Engineer: The target is a bacterial alpha-mannosidase, possibly just one domain of it: MFNQALVIEAVKLAEDGSGDVIVRLYESLGERSTGLITANFESRMVQSVDLLERPVEAPGVKPGVGAAELTLRPFQLVTLRFSR

The starting nanobody, numbered sequentially along its chain: QVQLQESGGGLVMTGGSLRLSCAVSGRTLSIYAAAWFRQAPGKEREFVSGMNLRVGTTYSADSVKDRFTISRDKTKNTVYLQMNSLKPEDTAVYYCAATTPNGLTIINIITDYNYWGQGTQVTVSS

The two are predicted to dock like this:
Amino acid sequence: MFNQALVIEAVKLAEDGSGDVIVRLYESLGERSTGLITANFESRMVQSVDLLERPVEAPGVKPGVGAAELTLRPFQLVTLRFSR
Amino acid sequence: QVQLQESGGGLVMTGGSLRLSCAVSGRTLSIYAAAWFRQAPGKEREFVSGMNLRVGTTYSADSVKDRFTISRDKTKNTVYLQMNSLKPEDTAVYYCAATTPNGLTIINIITDYNYWGQGTQVTVSS
């Protein structure tokens, strides 16, 4: 039996009408968890954002082209923006 | 429907190399990501290496990232795992997995994969 270490909580379109995708996810096991999140659509950049959906540095998020590498602390919540 | 068939396993000495192959057939255009997992006796199946097949991004477990490389040949619909500098602790059944995700995939999460091969045994001896 497998419990998900990283859980996608919400997916929405960016408020600015750009077509970018906003993803909220968190670490769910209470431990340091790693992973790579990616999408079945092309994106130029995947990076962490604040509540206004603006780019910000977040602990444990390595932004990148088409994917972001994650090293999250127990129960850490992050918001990502997939730029189209 | 998608079908996966692994090959290339076998017995190899410590320090040796093997290349595993995963032939993908059926609705191959619907496959978005592929990965290798492995299961040693008495242990849970664990992530080894994975790839977003559309953009080519790869991700590997820390224990293998300097030794194992995932790749693919689009013309043959085949995904590979090149395993170098093999150790006895790499002994396991290796499984190829693939997914047709509904938008997002976390490459190393086993529950994100809905197609699986039958596995190929790799045995690394001293």
């Amino acid at each position: 039996m497998f419990n998900q270490a990283l859980v996608i909580e919400a997916v929405k379109l960016a408020e600015d009408g750009s077509g970018d995708v906003i993803v909220r996810l968190y670490e769910s096991l209470g431990e340091r968890s790693t992973g790579l999140i990616t999408a079945n659509f092309e994106s130029r950049m995947v990076q962490s954002v604040d509540l206004l959906e603006r780019p910000v540095e977040a602990p444990g998020v390595k932004p990148g082209v088409g994917a972001a590498e994650l090293t999250l602390r127990p129960f850490q919540l992050v918001t990502l923006r997939f730029s189209r | 429907q998608v079908q996966l068939q692994e090959s290339g396993g076998g017995l190899v000495m410590t320090g040796g190399s093997l290349r595993l192959s995963c032939a993908v057939s059926g609705r191959t255009l619907s496959i978005y990501a592929a990965a290798w997992f492995r299961q040693a006796p008495g242990k849970e199946r664990e992530f080894v290496s994975g790839m977003n097949l559309r953009v080519g991004t790869t991700y590997s477990a820390d224990s293998v990232k300097d030794r194992f490389t995932i790749s693919r040949d689009k013309t043959k619909n085949t995904v590979y795992l090149q395993m170098n500098s093999l150790k006895p602790e790499d002994t396991a059944v290796y499984y190829c997995a693939a997914t047709t995700p509904n938008g997002l995939t976390i490459i190393n999460i086993i529950t994100d994969y809905n197609y699986w091969g039958q596995g190929t045994q790799v045995t690394v001896s001293s």

Analyst: All the structures and outcomes here are computed, from predicted models assessed at the interface, rather than measured.

Engineer: What does Y59Q/L104I/T111Y do to the nanobody?

Analyst: It ranks far lower than the start. In CDR2, Gln59 keeps contact with the target's Leu36 but loses tyrosine's hydrogen bonds to Thr34 and Gly35. In CDR3, Ile104 trades target Val11 for Ile37, and Tyr111 hydrogen-bonds to the backbone of target Phe2 instead of to Gln4. No single substitution can be blamed.

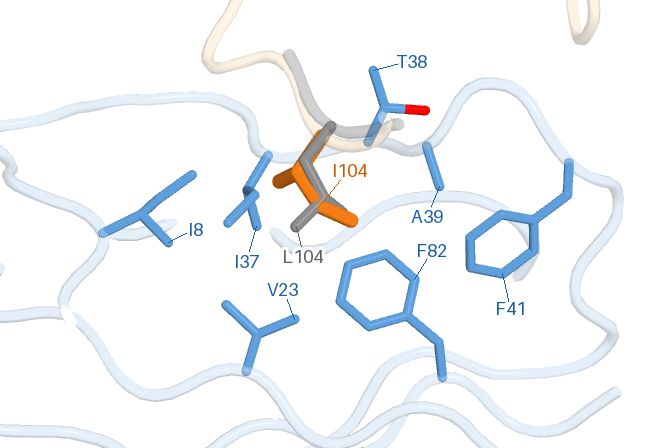
L104I near target Ile8, Val23, Ile37 and Phe82, with the old side chain gray, the new one orange and target residues blue. Each close-up shows one of several predicted models, with close polar atoms joined by dashes; the text follows the consensus of the predictions, so the two can differ.

Engineer: And Y59H alone?

Analyst: That is a large predicted loss. Histidine still lies against the target's Gly35 and Leu36, but the hydrogen bonds and the contact with target Glu69 disappear. The smaller ring probably covers this strand less well.

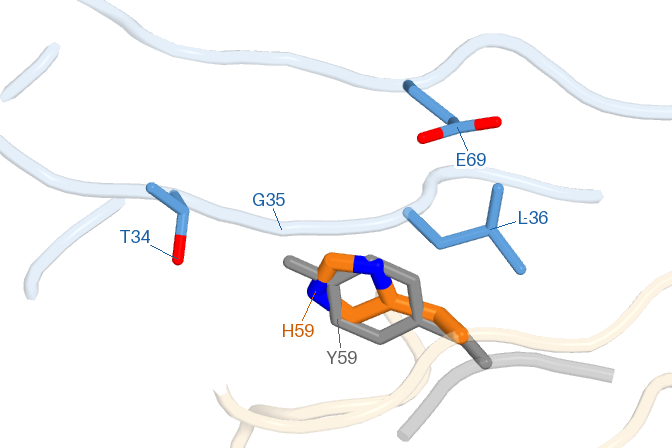
Y59H beside target Thr34, Gly35, Leu36 and Glu69.

Engineer: How does N108Y/I109F in CDR3 fare?

Analyst: The modelled interface deteriorates sharply, and the nanobody cannot be placed reliably. Originally, Asn108 hydrogen-bonds to the target backbone at Thr34 and Leu36, while Ile109 rests against target Gln4. Losing the amide or accommodating the bulky rings could be responsible.

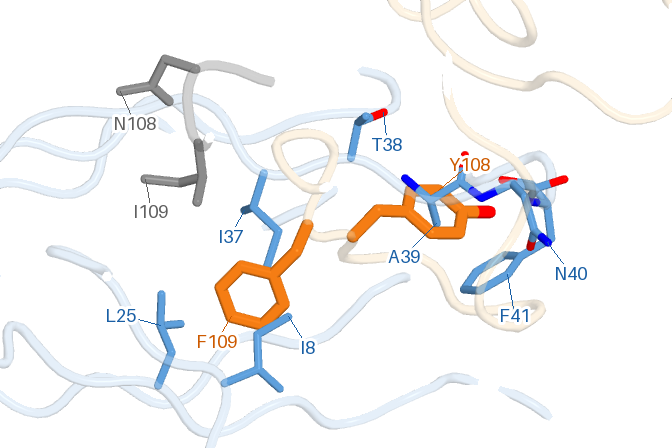
N108Y/I109F laid onto the earlier design's pose, with target Ile37, Thr38, Ala39 and Asn40.

Engineer: What about L104V?

Analyst: It ranks higher and becomes the baseline. Leucine reaches the target's Ile8, Val11, Val23, Ala39 and Phe82, whereas valine settles against Ile8, Val23 and Ile37. Valine favors an extended backbone, which may suit a stretch of CDR3 that pairs with a target strand, but the contacts alone don't explain the gain.

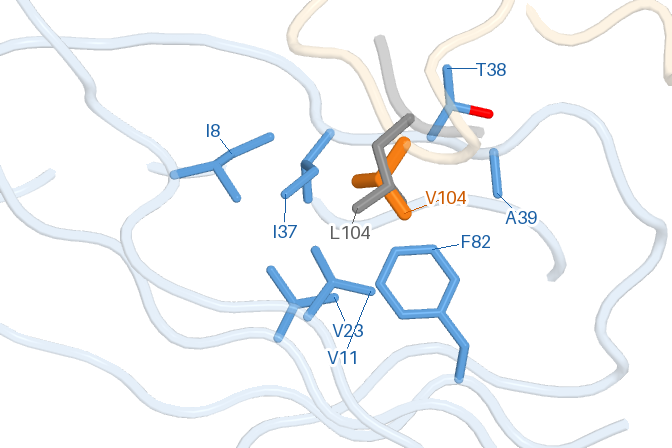
L104V among target Ile8, Val11, Val23, Ile37 and Phe82.

Engineer: On that baseline, what comes of V55E/Y59H?

Analyst: A predicted loss. Glu55 reaches the target's Gly66, where valine has no lasting contact, and His59 touches target Thr34 as well as Gly35 and Leu36. Meanwhile, the nanobody's Asn52 loses its hydrogen bond to the backbone of target Ala39. Given its earlier result alone, histidine is the likelier cause.

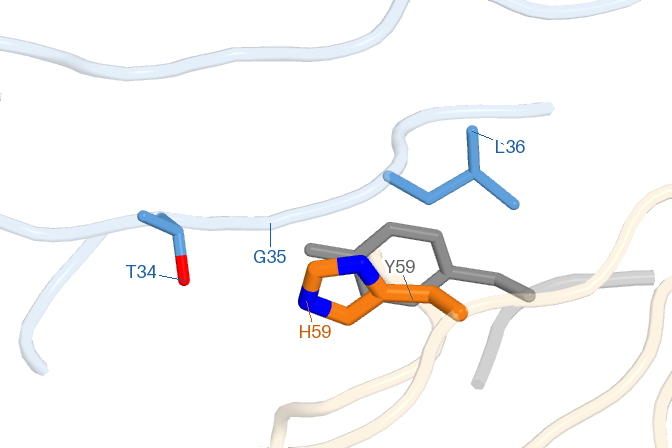
Y59H alongside target Thr34, Gly35 and Leu36.

Engineer: Where does Y32K/G103L land?

Analyst: The modelled interface improves, and both substitutions enter the baseline. Leu103 keeps glycine's backbone hydrogen bond with the target's Asn40 and adds nonpolar contact with Val11 and Phe41. The nanobody's Arg54 also engages that phenylalanine. In CDR1, Lys32 retains target Asn40 but lets go of Ala39. Burying more hydrophobic surface is a plausible benefit, though leucine's share isn't isolated.

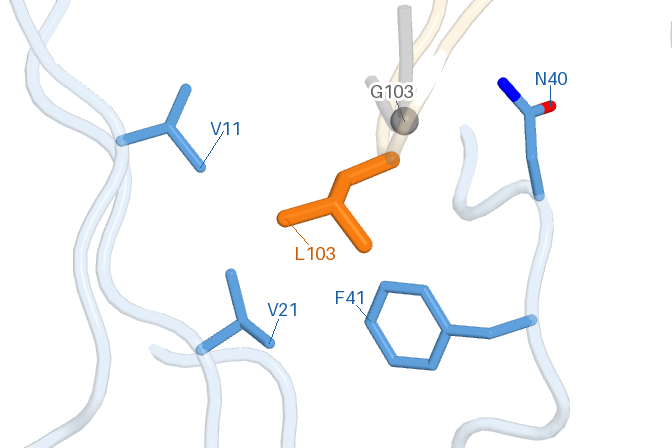
G103L with target Val11, Val21, Asn40 and Phe41.

Engineer: What happens with V104F?

Analyst: The ranking is essentially unchanged, so valine stays. In this baseline it contacts the target's Val23, Ile37 and Phe82, and phenylalanine adds Val11, Val21, Ala39 and Phe41. The hydrophobic patch apparently has room for a ring, but wider contact brings no predicted advantage.

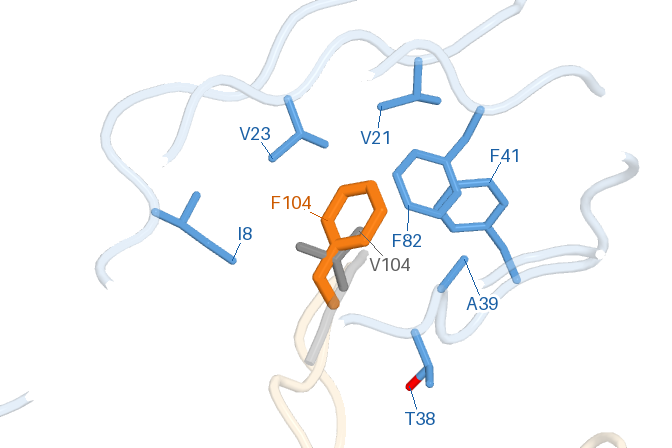
V104F among target Val21, Val23, Ala39, Phe41 and Phe82.

Engineer: And N52R, in CDR2?

Analyst: This candidate ranks lower. Asparagine hydrogen-bonds to the target's Thr38 and the backbone of Ala39. Arginine still touches Thr38 but bonds to the backbone of target Gly66 instead. A short amide seems better matched to polar groups this close by.

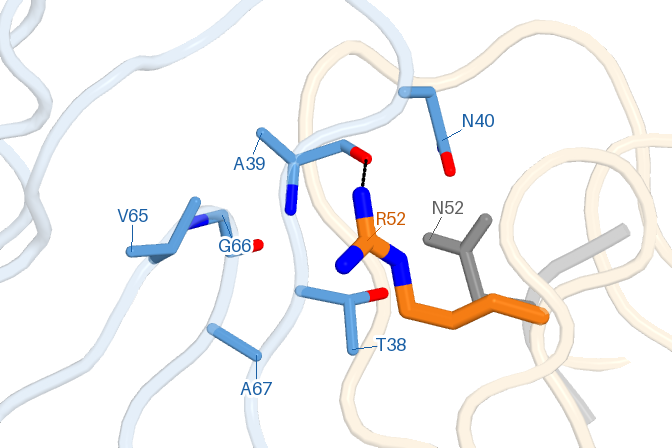
N52R near target Thr38, Ala39 and Gly66.

Engineer: What is the effect of I107M?

Analyst: The modelled interface deteriorates. Methionine keeps isoleucine's backbone pairing with the target's Leu36 and its contacts with Leu36 and Thr38. However, the nanobody's Tyr59, Thr105 and Asn108 lose hydrogen bonds to that same strand. Isoleucine's particular shape may help hold its neighbors in place.

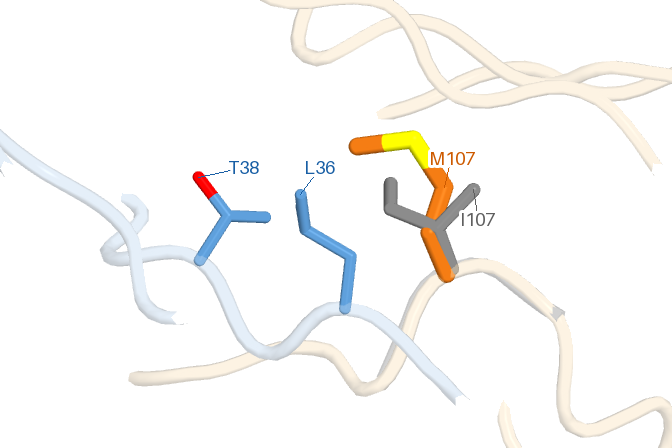
I107M against target Leu36 and Thr38.

Engineer: How about K32Y/N102R/T111G?

Analyst: It gives a predicted gain, and the baseline takes all three. The restored Tyr32 touches the target's Asn40, as lysine does. Arg102 makes a backbone hydrogen bond to that residue, which Asn102 only grazes, and the nanobody's Asn52 gains a bond to it too. Gly111 gives up threonine's hydrogen bond to target Gln4, while the nanobody's Arg54 releases target Phe41 and Tyr59 loses its bond to target Thr34. Better bonding around Asn40 may outweigh those losses, but the credit can't be divided.

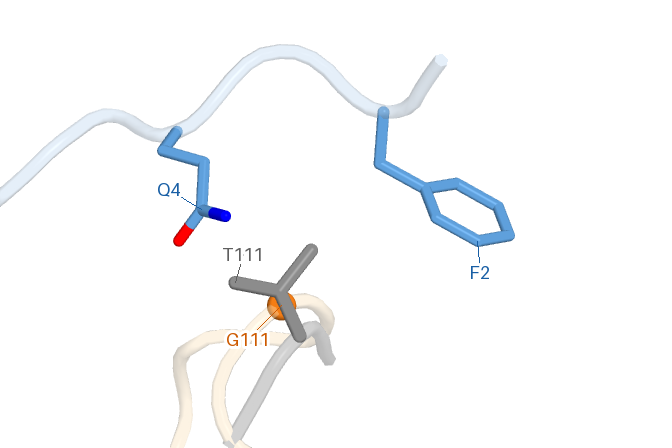
T111G near target Phe2 and Gln4.

Engineer: What does G111Y/D112G do from there?

Analyst: It ranks far lower, and the nanobody adopts a different pose. Where glycine only skims the target's Gln4, Tyr111 lies against Phe2, Asn3, Gln4 and Leu6 and hydrogen-bonds to the Leu6 backbone. Gly112 brushes target Phe2, whereas aspartate has no persistent partner. The new contacts may come at the expense of the original fit.

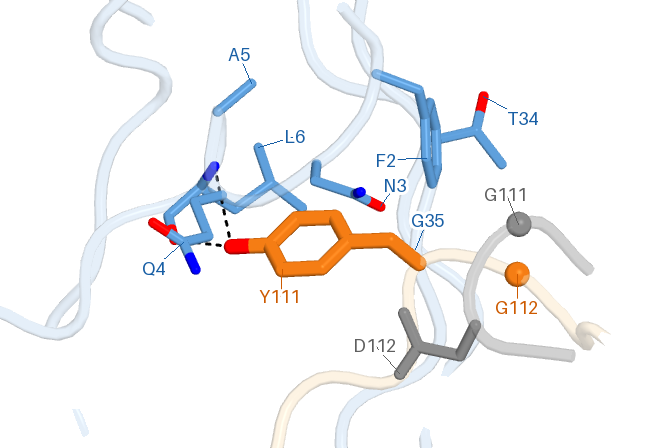
G111Y/D112G with target Phe2, Asn3, Gln4 and Leu6, the old binder laid onto the new pose.

Engineer: And L53W/T57F/I110E?

Analyst: That combination is a predicted loss. Neither leucine nor tryptophan at 53 engages the target consistently. Phe57 meets target Ala67, replacing threonine's faint contacts with Leu36 and Thr38. Glu110 abandons isoleucine's contact with target Phe2. A carboxylate is a poor partner for an aromatic face, so it may contribute.

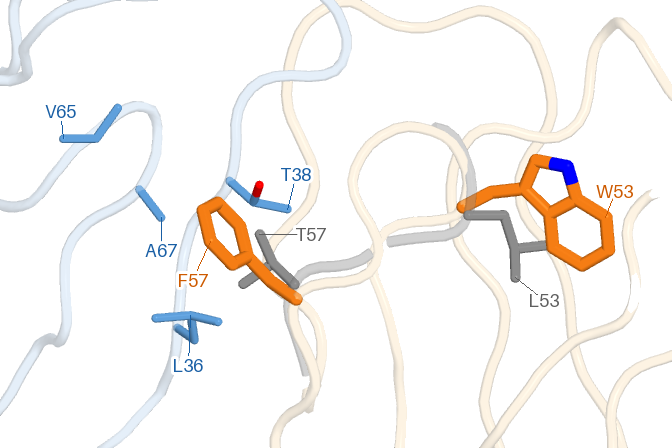
T57F and L53W with target Leu36, Thr38, Val65 and Ala67.

Engineer: How does Y59S/I107V compare?

Analyst: The modelled interface deteriorates markedly. Ser59 keeps the target's Leu36 but loses Gly35. Val107 preserves the backbone pairing, although its side chain contacts target Leu36 instead of Thr38. The nanobody's Asn52 also loses its bond to target Asn40. Shrinking both residues probably leaves the strand less well covered.

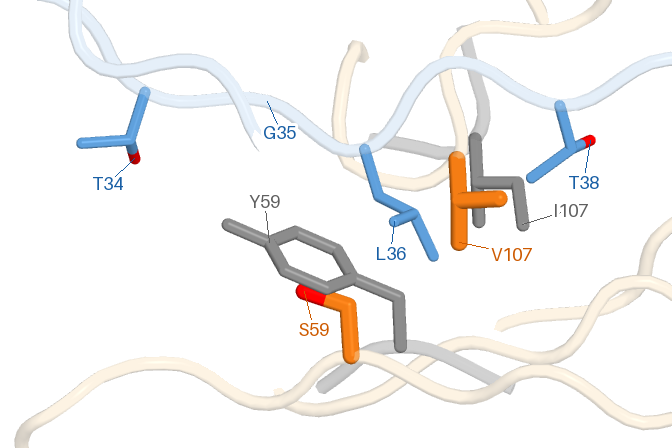
I107V and Y59S along target Thr34, Gly35, Leu36 and Thr38.

Engineer: What about I109Q?

Analyst: It ranks about level with the baseline, which keeps isoleucine. Ile109 rests against the target's Gln4 and Leu6. Glutamine retains Leu6 and hydrogen-bonds to the target backbone at Ala5 and Leu6, so polar bonds seem to compensate for the lost packing.

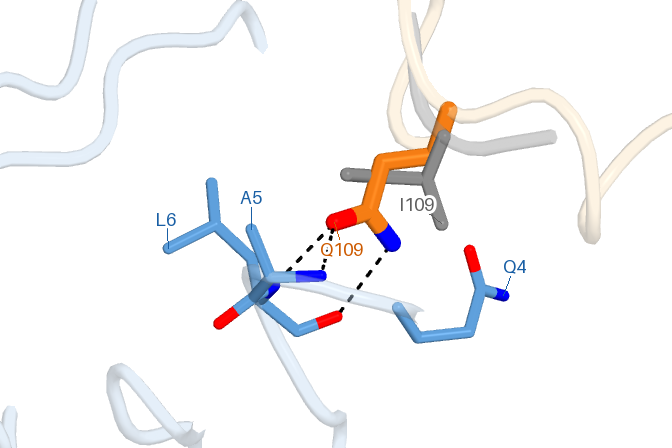
I109Q beside target Gln4, Ala5 and Leu6.

Engineer: What comes of N52Y/T105Y?

Analyst: A large predicted loss. Tyr52 only brushes the target's Thr38 and Ala39, forfeiting asparagine's hydrogen bonds to them and to Asn40. Tyr105 keeps the backbone pairing with target Thr38 and leans against it, but loses threonine's bond to Asn40. Together, the rings appear to dismantle a network suited to small polar side chains.

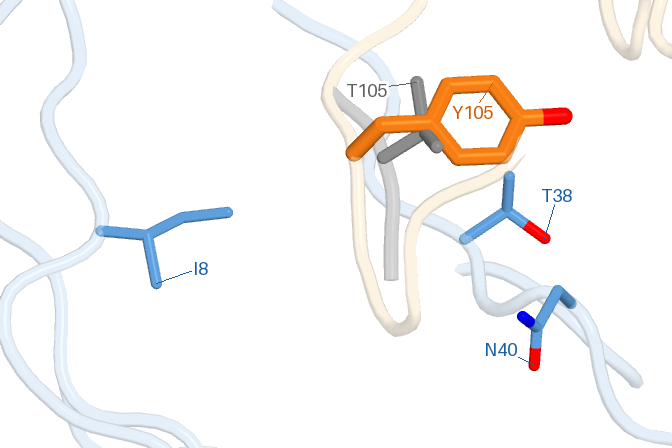
T105Y with target Ile8, Thr38 and Asn40.

Engineer: Where does I107N/N108S rank?

Analyst: Far lower, with no dependable placement of the nanobody. In the baseline, Ile107 pairs with the target's Leu36 and contacts Thr38, while Asn108 bonds to the backbone of Thr34 and Leu36. Asparagine lacks isoleucine's nonpolar bulk, and serine may not bridge those backbone groups. Both candidates that replace Asn108 lack a reliable pose, although each carries another substitution.

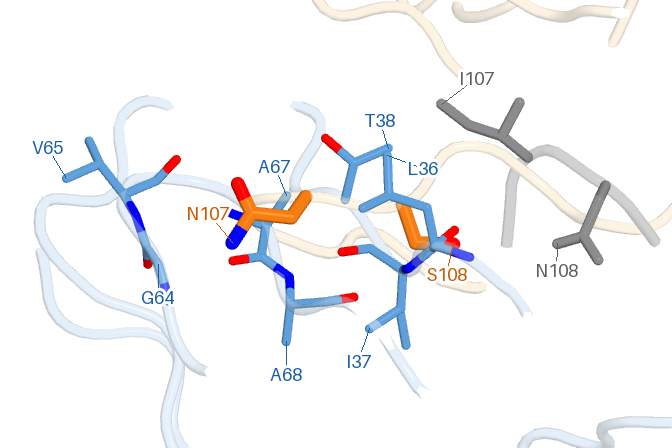
I107N/N108S laid onto the earlier design's pose, with target Leu36, Ile37 and Thr38.

Engineer: And T58K/L103D/I106Y?

Analyst: The modelled interface deteriorates badly. Lys58 loses threonine's marginal contact with the target's Leu36. Asp103 keeps the backbone bond with target Asn40 but exchanges Phe41 for Val11, putting a charge beside nonpolar surface. Tyr106 retains isoleucine's contacts with target Leu6, Ile8 and Ile37 and extends to Leu70. Either the charge or the extra bulk could be costly.

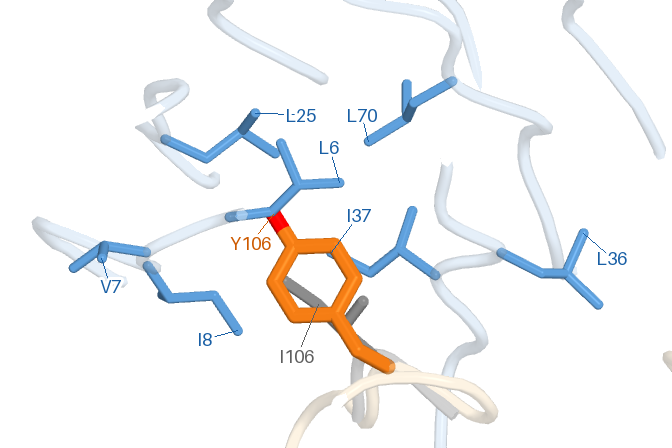
I106Y among target Leu6, Ile8, Ile37 and Leu70.

Engineer: What does R54A/Y59N do?

Analyst: It ranks far below the baseline. Ala54 sits against the target's Asn40, which arginine hardly reaches here. Asn59 keeps target Leu36 but loses Gly35. Every candidate that replaces Tyr59 ranks lower, which points toward the missing ring without clearing alanine.

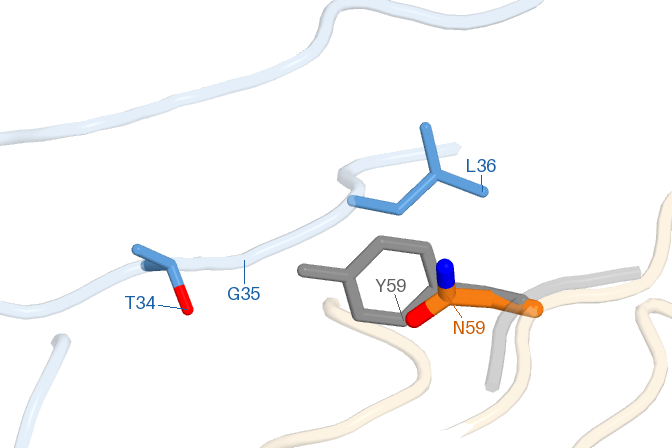
Y59N next to target Thr34, Gly35 and Leu36.

Engineer: How does R102Q/V104R/I107L fare?

Analyst: The predicted loss is large. Gln102 preserves the backbone bond to the target's Asn40, and Leu107 keeps the pairing with Leu36 while contacting Leu36 and Thr38. Arg104 loses target Val23 and sits among Ile8, Ile37 and Phe82. A charge in that hydrophobic patch is a likely penalty, though leucine may also matter, given methionine's result at 107.

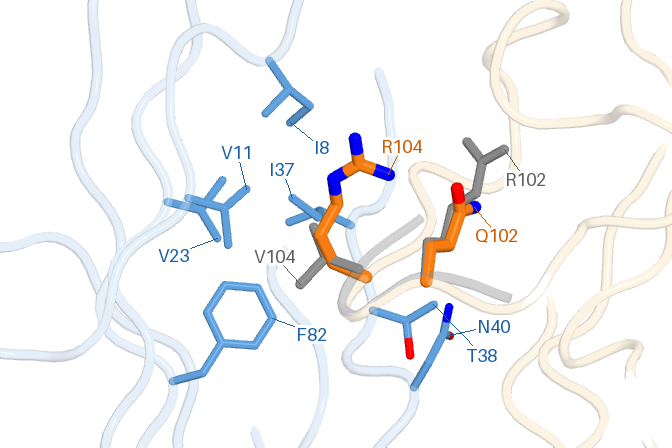
V104R and R102Q with target Ile8, Val23, Ile37, Asn40 and Phe82.

Engineer: Which design is best overall?

Analyst: The baseline carrying N102R/G103L/L104V/T111G, with Tyr32 restored. It ranks far higher than the start, and its interface is predicted with confidence.

Its sequence is: QVQLQESGGGLVMTGGSLRLSCAVSGRTLSIYAAAWFRQAPGKEREFVSGMNLRVGTTYSADSVKDRFTISRDKTKNTVYLQMNSLKPEDTAVYYCAATTPRLVTIINIIGDYNYWGQGTQVTVSS

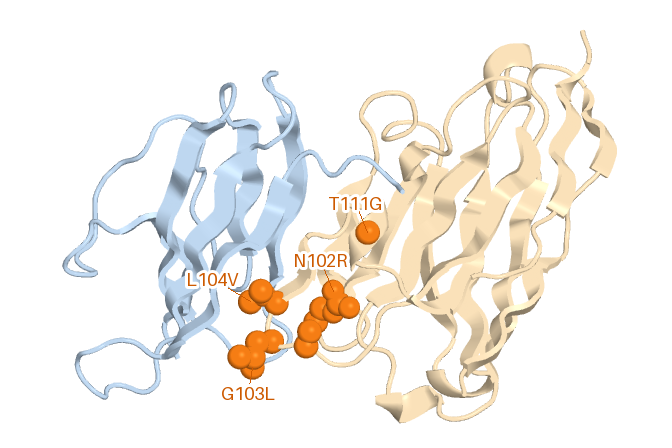
The final complex, with the target pale blue, the binder pale orange and side chains that differ from the start as orange spheres.

Engineer: So what does this target want from a binder?

Analyst: The predictions favor an extended CDR3 whose backbone at 103, 105 and 107 pairs with the target's Asn40, Thr38 and Leu36. Hydrophobic side chains flank that pairing: Leu103 against target Phe41, Val104 against Val23, Ile37 and Phe82, Ile106 against Leu6, Ile8 and Ile37, and Ile107 against Thr38. Farther along, Ile110 meets target Phe2.

They also favor small polar side chains at binder positions 52, 105 and 108, where asparagine, threonine and asparagine supply hydrogen bonds, plus a backbone bond from 102 to target Asn40 and tyrosine at 59 over target Gly35 and Leu36. Phenylalanine at 104 and glutamine at 109 are tolerated without a predicted gain.

The clearest things to avoid are histidine at 59, arginine at 52 and methionine at 107, each unfavorable alone. Combined substitutions also argue, less directly, against other replacements of Tyr59, charges at 103, 104 or 110, tyrosine at 52, 105, 106 or 111, and replacing Asn108. Extra contact alone is a poor guide, and the models favor side chains that leave the strand pairing and its surrounding hydrogen bonds largely intact.